User: The target is the ketoreductase (KR) domain-containing protein from Actinomycetes, possibly a single domain of it. Target sequence: MKHTIVMTGASRGIGNIAAVRMLRDTEDMHLVVTTRNRGDDLVAQLVRDSGNRQVSWVDAELSSLSSIRSAAAEIAHRLDSGLLPR
The starting binder is an antibody Fv, with H: for its heavy chain and L: for its light chain, each numbered sequentially. Starting sequences: VH: QVQLKESGPDLVQPSQTLSLTCTVSGFPLKYYAFHWVRQPPGKGLEWVGTLHYDDEPDYNSALKSRLSISRDTSKNQVFLKLSSLETEDTAMYYCTRPAGGGSSFSLMGYWGQGTSVTVSS VL: DIQMTQTTSSLSASLGDRVTFSCRASQDILYFLNWYQQKPDGTVKLLIFYDDELLSGVPSRFSGSGSGTDYSLTIANLEQEDFATYFCQQYLNGKWTFGSGTKLEIK

Predicted complex (target, then binder):
């Protein structure tokens, strides 16, 4: 049964290493990473390093409550439309 | 409710500068990137350039030396300028906006109707 | 720059047929591939993103598949509104390049 995991801090450092390991180790997961704009490079790197394509990104400025609400609404929409597993 | 409409001259001469405007409504312009795409008669689609929401442009390398993309968020307008026009610049020009943020950023989900530009003496 | 090749310029098919469109990238694009439909009146719509994800409102008779450099769009059970031109487009590395398009014509 697939699950969606939403992860902050995946763009570099220990968070990036953890994201790659999670994607390598779990086929029953879709990983959504938060980042500011131009997240396609991060997704590409995660796919390349893990061999798992079940990753996407959402635009979020974590210092802004309105941006966080927009990111949450986007994730909820993807869940409701079946683009992300529940 | 999202709308995009391209406007500008339909006939221009070689060596002149093309100036196109994309007027948008139904969303806050400053939070989105914009793309310009063109299609010469009888040919395929060609990406012209992108203006990111931080106003950094990316241009098609074949057009980069003649191209400027900018915007005025207070007027809900995105602009394209293409200098030193050649007859090969004859095309339908489209502005497009991403379908959304995040992974939807690179998806040209909303397209204007296009505006026809002919470059001829 | 990443080049996108659609070697077939046109296809002929009948209502109810299944057709497949091919697209090849000059390098691995890691599923960063979209499909667009352009109607004869010039209207352009995004159909599929990230290789195989259908945009909301796109009929399930459309599907995408592929990996690496080779990608395909399939339309099952062709309907009248499906006769159009189909473009692939890569979006890896921030330089959006389109294939030359494949026109689907009624036989």
């Amino acid at each position: 049964m697939k699950h969606t995991i939403v992860m902050t801090g995946a763009s570099r450092g220990i968070g990036n290493i953890a994201a790659v390991r999670m994607l390598r180790d779990t086929e029953d997961m879709h990983l959504v990473v938060t980042t500011r704009n131009r997240g396609d490079d991060l997704v590409a790197q995660l796919v390349r390093d893990s061999g798992n394509r079940q990753v996407s990104w959402v635009d979020a400025e974590l210092s802004s409550l309105s941006s966080i609400r927009s990111a949450a609404a986007e994730i909820a929409h993807r869940l409701d439309s079946g683009l992300l597993p529940r | 409710q999202v709308q995009l409409k391209e406007s500008g001259p339909d006939l221009v001469q070689p060596s002149q500068t093309l100036s196109l405007t994309c007027t948008v409504s139904g969303f806050p312009l400053k939070y989105y990137a914009f793309h310009w795409v063109r299609q010469p008669p009888g040919k395929g689609l060609e990406w012209v350039g992108t203006l990111h929401y931080d106003d950094e442009p990316d241009y098609n390398s074949a057009l980069k030396s003649r191209l400027s993309i900018s915007r005025d968020t207070s007027k809900n307008q995105v602009f394209l300028k293409l200098s030193s026009l050649e007859t090969e610049d004859t095309a339908m020009y489209y502005c497009t906006r991403p379908a959304g943020g995040g992974s939807s950023f690179s998806l040209m989900g909303y397209w204007g109707q296009g505006t026809s530009v002919t470059v001829s003496s | 720059d990443i080049q996108m090749t659609q070697t077939t310029s046109s296809l002929s098919a009948s209502l109810g047929d299944r057709v497949t469109f091919s697209c090849r990238a000059s390098q691995d694009i890691l599923y960063f591939l979209n499909w667009y439909q352009q109607k004869p009146d010039g209207t352009v719509k995004l159909l599929i993103f990230y290789d195989d994800e259908l945009l909301s409102g796109v009929p399930s008779r459309f599907s995408g598949s592929g990996s690496g450099t080779d990608y395909s769009l399939t339309i099952a059970n062709l309907e009248q509104e499906d006769f159009a031109t189909y473009f692939c487009q890569q979006y890896l590395n921030g330089k959006w390049t389109f294939g030359s398009g494949t026109k689907l014509e009624i036989k």
All the structures and binding effects discussed here are computed; none is measured. The first mutant carries H:G100L, in CDR-H3. G100 has no side chain and no steady contact with the target. Is binding predicted to rise after this substitution?

Model: Yes, it is predicted to rise, and this mutant becomes the reference. L100 now packs against the target's L83, so a likely reason is that a greasy side chain covers a greasy residue that glycine left alone. Nearby, H:S103 trades its paired backbone hydrogen bonds with target W57 for packing on W57 and a hydrogen bond to target R78.

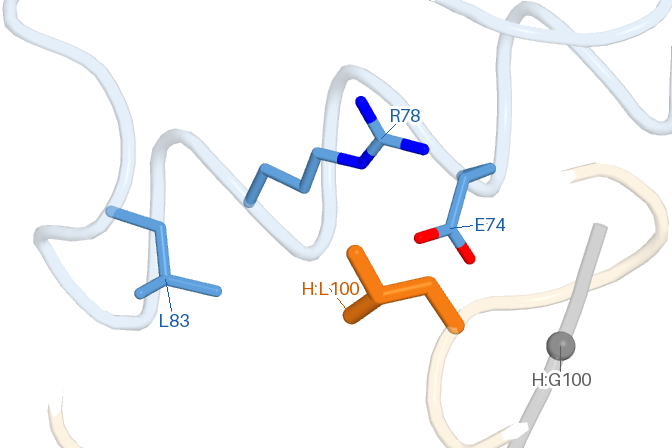
Close-up of H:G100L near target residues E74, R78 and L83, with the old side chain in gray, the new one in orange and the target in blue. Dashes in these pictures mark polar contacts in a single prediction; the discussion ignores those that don't recur across predictions.

User: Next is H:H52W in CDR-H2. H52 hydrogen-bonds to the target's R38 and packs against it. How does this mutant stack up against the reference on predicted binding?

Model: Behind it, so the reference stays. W52 lies over target N37 and R38, but the hydrogen bond to R38 is gone, and H:S103 no longer packs on target W57. The likely reason is that the larger ring adds contact area without replacing the lost polar contact.

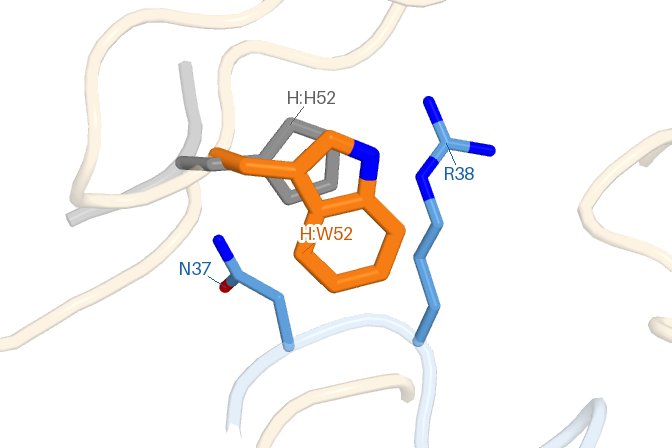
Close-up of H:H52W beside target residues N37 and R38.

User: Now three substitutions together: H:S103G in CDR-H3, L:F32M in CDR-L1 and L:D51A in CDR-L2. S103 packs on target W57 and V58 and hydrogen-bonds to R78. F32 packs on target D40, V43 and A44, and D51 forms a salt bridge with target R53. Is this mutant a predicted improvement over the reference?

Model: No, it's predicted to be on par, and the reference is unchanged. G103 keeps only a backbone hydrogen bond to target W57, M32 still covers V43 and A44, and A51 has little contact with R53. L:N93 gains a backbone hydrogen bond to target D41. One plausible reading is that L:D52, which also pairs with R53, cushions the loss of D51, but the three effects can't be separated.

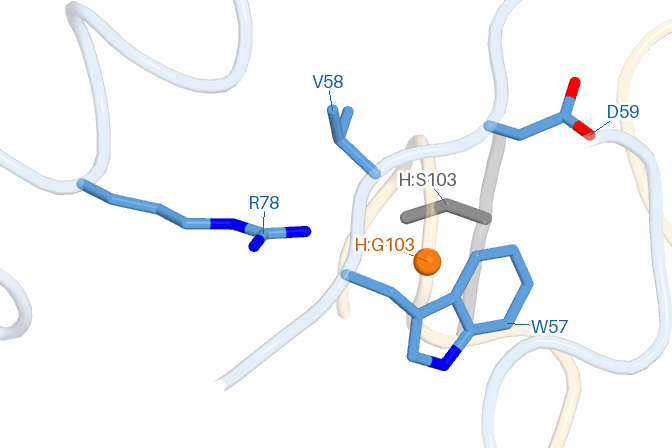
Close-up of H:S103G near target residues W57, V58, D59 and R78.

User: The next mutant combines H:D58E in CDR-H2, L:F32V in CDR-L1 and L:Y50P in CDR-L2. D58 makes only slight contact with target R38. F32 packs on target D40, V43 and A44. Y50 packs on target R53 and hydrogen-bonds with it through both side chain and backbone. Does predicted binding rise?

Model: No, it falls a long way, and the reference stays. The model can't place this mutant reliably, so there are no new contacts to read. Losing Y50's aromatic ring and hydroxyl beside R53 is a likely contributor, though no single substitution can be blamed.

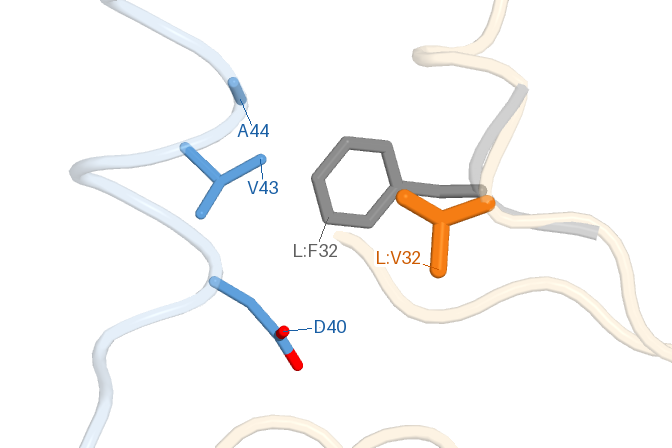
Close-up of L:F32V, laid onto the earlier design's pose, near target residues D40, V43 and A44.

User: Another trio: H:Y53T in CDR-H2, with L:L30K and L:F32S in CDR-L1. Y53 packs on target N37 and D59 and hydrogen-bonds to R36, D59 and the backbone of N37. L30 packs on target A44, V47 and R48, and F32 on D40, V43 and A44. How does this mutant compare with the reference on predicted binding?

Model: Far behind it, so the reference holds. Again the predicted complex is too uncertain to give contacts. L30K would put a positive charge on a largely greasy patch next to the target's positive R48, which probably hurts, but the other two changes also remove large aromatic side chains and their shares are unknown.

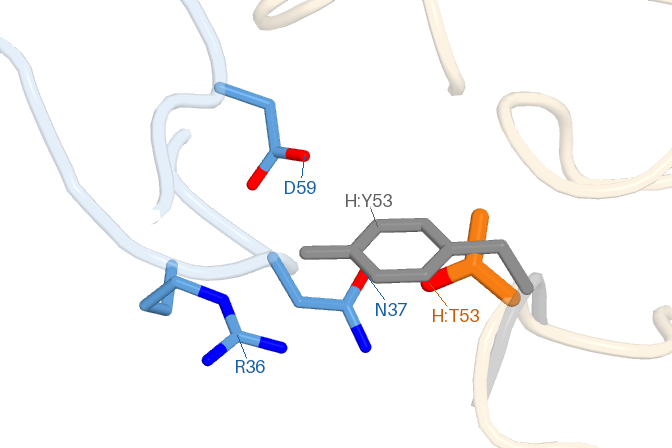
Close-up of H:Y53T, laid onto the earlier design's pose, near target residues R36, N37 and D59.

User: A single substitution now: H:S104H in CDR-H3. S104 only grazes the target's W57 and R78. Is it a predicted improvement over the reference?

Model: No, it's predicted to be on par, and the reference stays. H104 makes just a slight contact with target W57. With so little gained or lost at this position, a flat result is unsurprising.

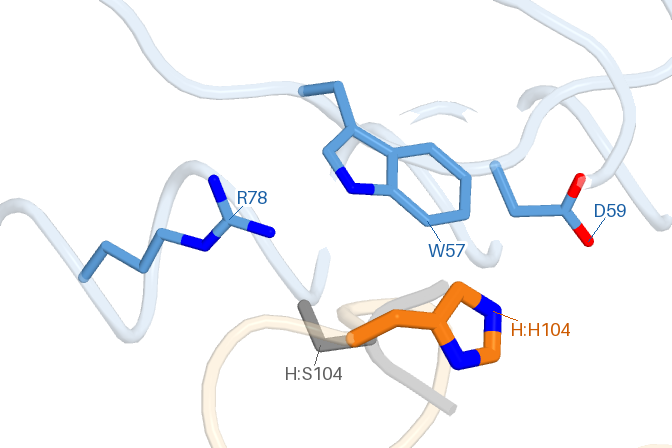
Close-up of H:S104H near target residues W57, D59 and R78.

User: H:S104H returns, joined by H:D58Y in CDR-H2 and L:G94Y in CDR-L3. D58 has slight contact with target R38, S104 grazes W57 and R78, and G94 has no steady contact. Does predicted binding rise with all three?

Model: Yes, it is predicted to rise, and this mutant is the new reference. Y58 hydrogen-bonds to target R38. Y94 packs on R38, D40 and D41, and its side chain hydrogen-bonds to the backbone of G39 and D40. H104 still only grazes the target, at E74 and R78. Some packing by H:H52 and H:Y53 is lost. Since S104H alone was level, the two tyrosines are the likelier source of the gain, but nothing here separates them.

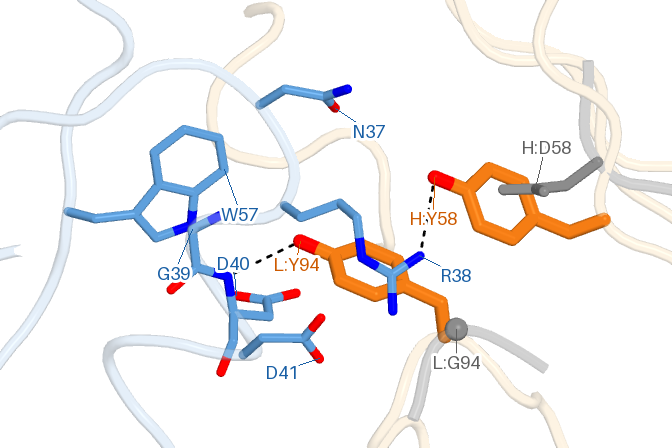
Close-up of L:G94Y and H:D58Y near target residues N37, R38, G39, D40, D41 and W57.

User: Two CDR-L3 substitutions follow: L:Y91N and L:Y94I. Y91 lightly touches target D40, while Y94 has the packing and backbone hydrogen bonds just described. How does the pair stack up against the reference on predicted binding?

Model: Far behind it, so the reference is kept. No trustworthy placement comes out of the model. Isoleucine has neither the ring nor the hydroxyl that Y94 uses on the R38 to D41 stretch, a plausible cause, although Y91N may contribute.

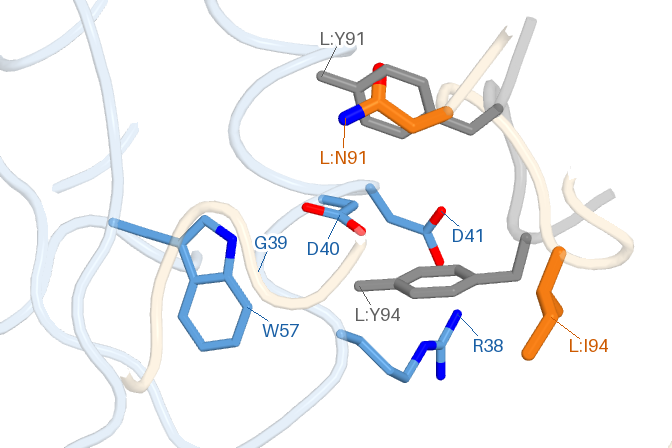
Close-up of L:Y94I and L:Y91N near target residues R38, G39, D40, D41 and W57.

User: Back to CDR-H3, with H:F105R alone. F105 makes only light contact with the target's N37. Is this mutant predicted to be better than the reference?

Model: No, it's a predicted step backward, and the reference stays. R105 packs on target D59 and forms a salt bridge with it, and L:Y91 now packs on target D40. On paper those are gains, so the contacts don't explain the drop.

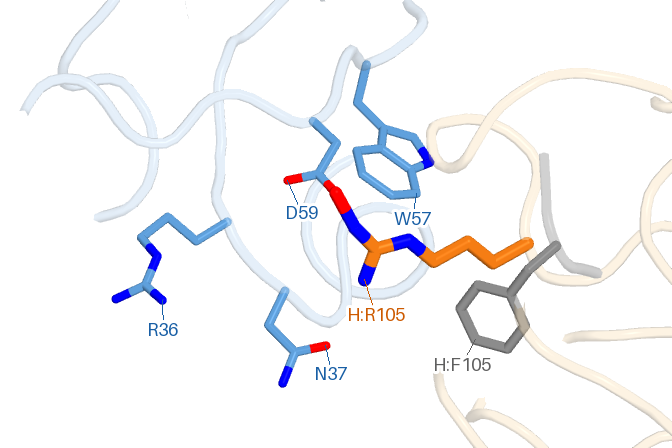
Close-up of H:F105R near target residues R36, N37, W57 and D59.

User: CDR-L3 again, this time L:Y91A with L:Y94F. Y91 still lightly touches target D40, and Y94 still packs on R38, D40 and D41 and hydrogen-bonds to the backbone of G39 and D40. Does predicted binding rise?

Model: No, it falls steeply, and the reference is unchanged. The pose is once more too uncertain to interpret. Phenylalanine keeps the ring at 94 but lacks the hydroxyl, so losing those hydrogen bonds may matter. Y91A removes a second ring, however, and the two effects stay tangled.

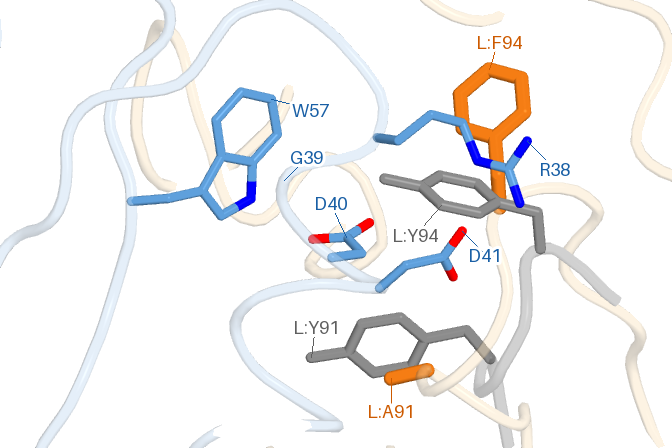
Close-up of L:Y94F and L:Y91A near target residues R38, G39, D40, D41 and W57.

User: What about L:Y31F in CDR-L1? Y31 packs on the target's V47 and R53. How does this mutant compare with the reference on predicted binding?

Model: Roughly level, so the reference stays. F31 packs on the same two residues. The ring appears to do the work here, with the hydroxyl adding little.

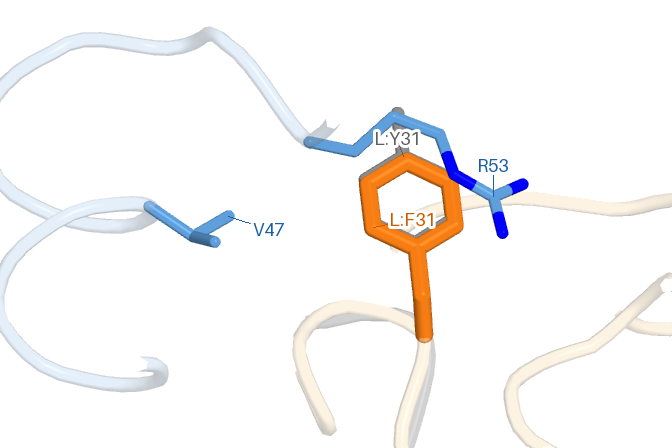
Close-up of L:Y31F near target residues V47 and R53.

User: The next mutant has H:Y58D in CDR-H2, H:S103G in CDR-H3 and L:L30V in CDR-L1. Y58 hydrogen-bonds to target R38. S103 packs on W57 and V58, with hydrogen bonds to W57 from its backbone and to the backbone of D59 from its side chain. L30 packs on A44, V47 and R48. Is this a predicted improvement over the reference?

Model: No, it's a predicted step backward, and the reference stays. D58 loses steady contact with the target, and G103 only brushes W57 and D59. V30 keeps all of L30's packing. H:L100 packs on target L83 and H:F105 on W57, but H:S106 loses its hydrogen bond to D40. The lost polar contacts at 58 and 103 probably contribute, in unknown shares.

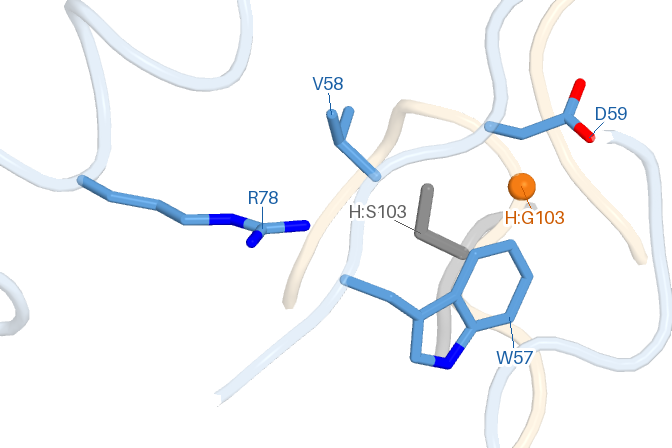
Close-up of H:S103G near target residues W57, V58, D59 and R78.

User: Now H:F34V in CDR-H1 together with H:H104S in CDR-H3. F34 has no steady contact with the target, and H104 grazes E74 and R78. Does predicted binding rise?

Model: No, it stays flat, and the reference is kept. V34 remains out of contact. S104 packs on target W57 and hydrogen-bonds to D40, while H:S103 swaps its hydrogen bond to the backbone of D59 for one to R78. Gains and losses may roughly cancel, and position 104 again looks tolerant of either residue.

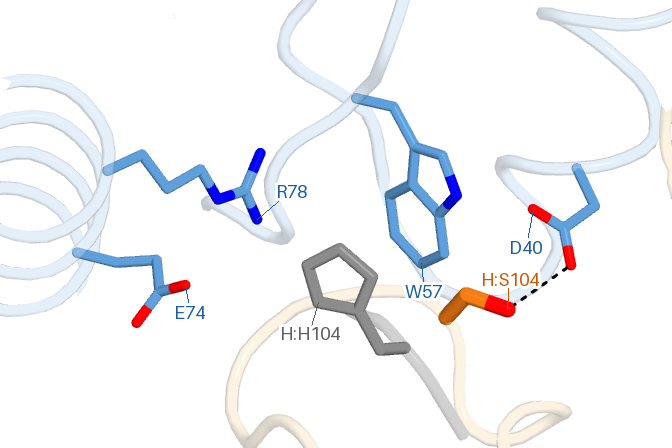
Close-up of H:H104S near target residues D40, W57, E74 and R78.

User: Next come H:G102R in CDR-H3 and L:E53S in CDR-L2. G102 has slight contact with target W57, and E53 has slight contact with L83. How does this pair stack up against the reference on predicted binding?

Model: Ahead of it, so this mutant becomes the reference. R102 forms a salt bridge with the target's D59, and H:F105 now packs on W57. S53 touches L83 no more than E53 did. The new pairing of opposite charges is the likeliest reason, though E53S was never tested apart from it.

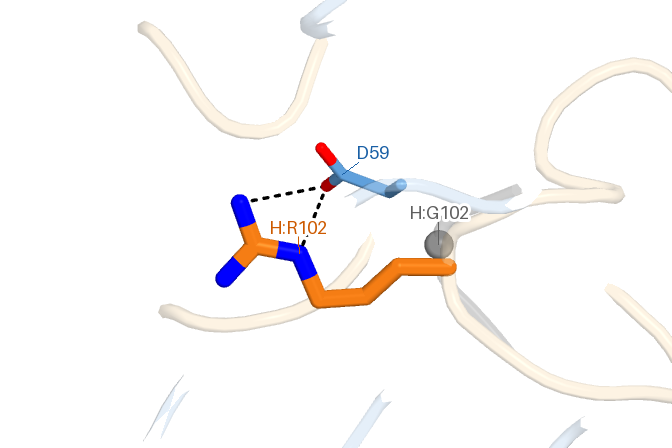
Close-up of H:G102R near target residue D59.

User: L:Y31F comes up again, now on this newer reference. Y31 still packs on target V47 and R53. Is it a predicted improvement this time?

Model: No, it's predicted to be on par, and the reference stays. F31 keeps both contacts, which again suggests that the ring matters here more than the hydroxyl.

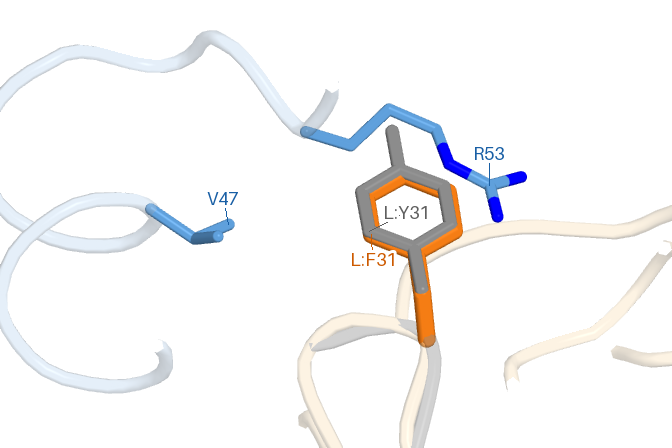
Close-up of L:Y31F near target residues V47 and R53, on the newer reference.

User: Three light-chain substitutions together: L:Y31E and L:F32R in CDR-L1, and L:F49L in the framework. Y31 packs on target V47 and R53, F32 on D40, V43 and A44, and F49 on L83. Does predicted binding rise?

Model: No, it drops sharply, and the reference is unchanged. The model offers no dependable pose. Two aromatic rings give way to charged side chains next to greasy target residues, V47 at one position and V43 and A44 at the other, which likely costs binding. How much F49L adds is unclear.

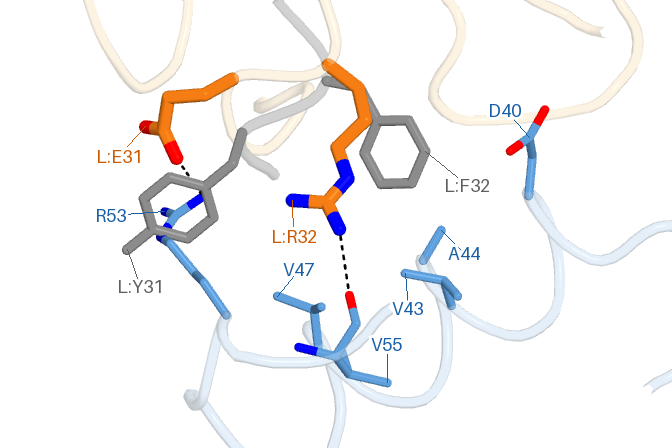
Close-up of L:F32R and L:Y31E near target residues D40, V43, A44, V47, R53 and V55.

User: Another trio: H:S106F in CDR-H3, with L:L92I and L:N93Y in CDR-L3. S106 hydrogen-bonds to target D40, L92 lightly touches A44, and N93 lightly touches R38 and D41. How does this mutant compare with the reference on predicted binding?

Model: Behind it, so the reference stays. I92 packs on target A44, Y93 hydrogen-bonds to R48, and L:Y91 packs on D40. Against those gains, F106 has no steady contact. Phenylalanine can't replace serine's hydrogen bond to D40, a likely part of the cost, though the three changes aren't separated.

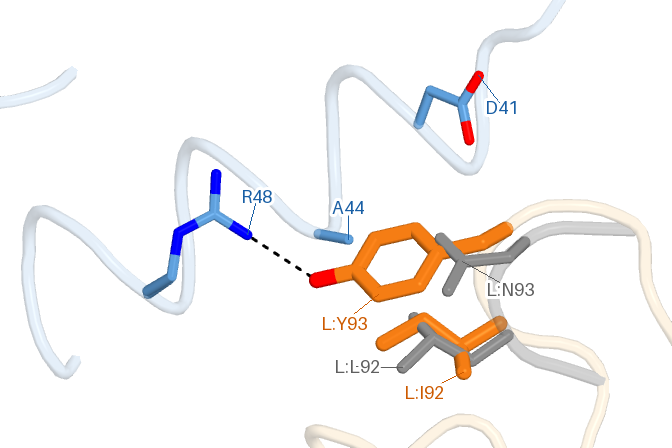
Close-up of L:N93Y and L:L92I near target residues D41, A44 and R48.

User: Then H:Y58R in CDR-H2, H:S106G in CDR-H3 and L:Y31I in CDR-L1. Y58 hydrogen-bonds to target R38, S106 to D40, and Y31 packs on V47 and R53. Is this mutant predicted to improve on the reference?

Model: No, it's a large predicted step backward, and the reference stands. No contacts can be read from so uncertain a pose. R58 would set a positive charge near the target's positive R38, a plausible penalty, but the lost serine side chain and tyrosine ring could each matter too.

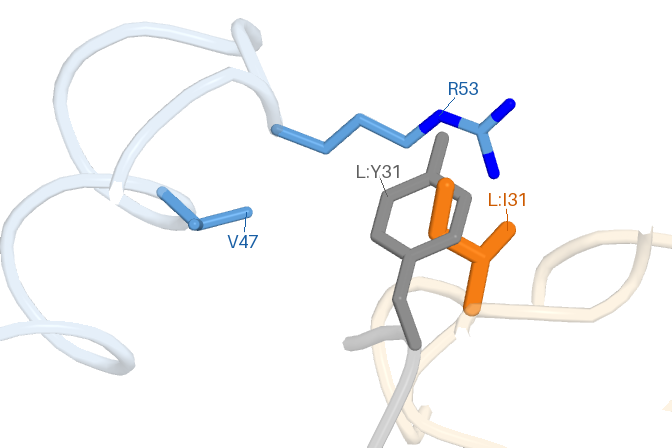
Close-up of L:Y31I near target residues V47 and R53.

User: Which design is best overall, and what does this target want from a binder?

Model: The best is the mutant that brought in H:G102R and L:E53S, on top of H:G100L, H:D58Y, H:S104H and L:G94Y. It is predicted to bind far better than the start. Final sequences: VH: QVQLKESGPDLVQPSQTLSLTCTVSGFPLKYYAFHWVRQPPGKGLEWVGTLHYDDEPYYNSALKSRLSISRDTSKNQVFLKLSSLETEDTAMYYCTRPALGRSHFSLMGYWGQGTSVTVSS VL: DIQMTQTTSSLSASLGDRVTFSCRASQDILYFLNWYQQKPDGTVKLLIFYDDSLLSGVPSRFSGSGSGTDYSLTIANLEQEDFATYFCQQYLNYKWTFGSGTKLEIK

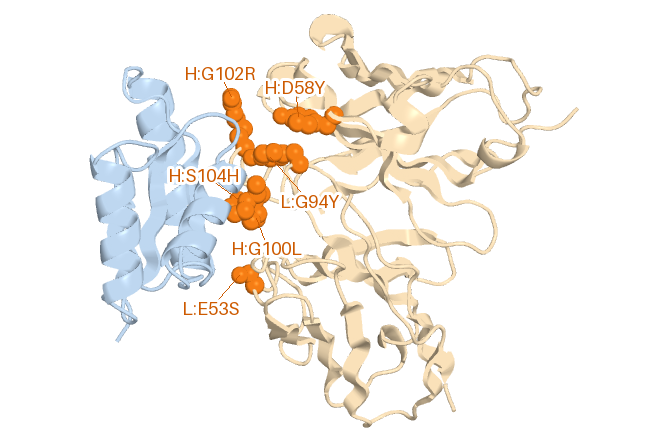
The whole final complex, with the target in pale blue, the binder in pale orange and the side chains that differ from the start as orange spheres.

The predictions favor matching each part of the surface in kind. Around target R38 to D41, they favor tyrosines at H:58 and L:94, which combine a ring with a hydroxyl, and serine at H:106, which reaches D40. The evidence for each comes only from combined changes. H:H52 is better left alone than made tryptophan.

Along target V43, A44 and V47, L:L30, L:F32 and L:Y31 supply greasy or aromatic cover. At L:31 phenylalanine serves as well as tyrosine, while charged residues at these three positions appear only in mutants that fare much worse. Near target R53, L:Y50, L:D51 and L:D52 provide a ring and negative charge, and some loss there may be tolerated.

At target D59, a positive charge is favored from H:102 but not from H:105, so where a salt bridge starts matters as well as its charges. Leucine at H:100 helps when introduced, although its contact with L83 isn't steady in the final model. H:104 is permissive.

What to avoid, then, is stripping side chains from several contact positions at once, placing positive charge beside R38 or R48, and assuming that any new contact means stronger binding.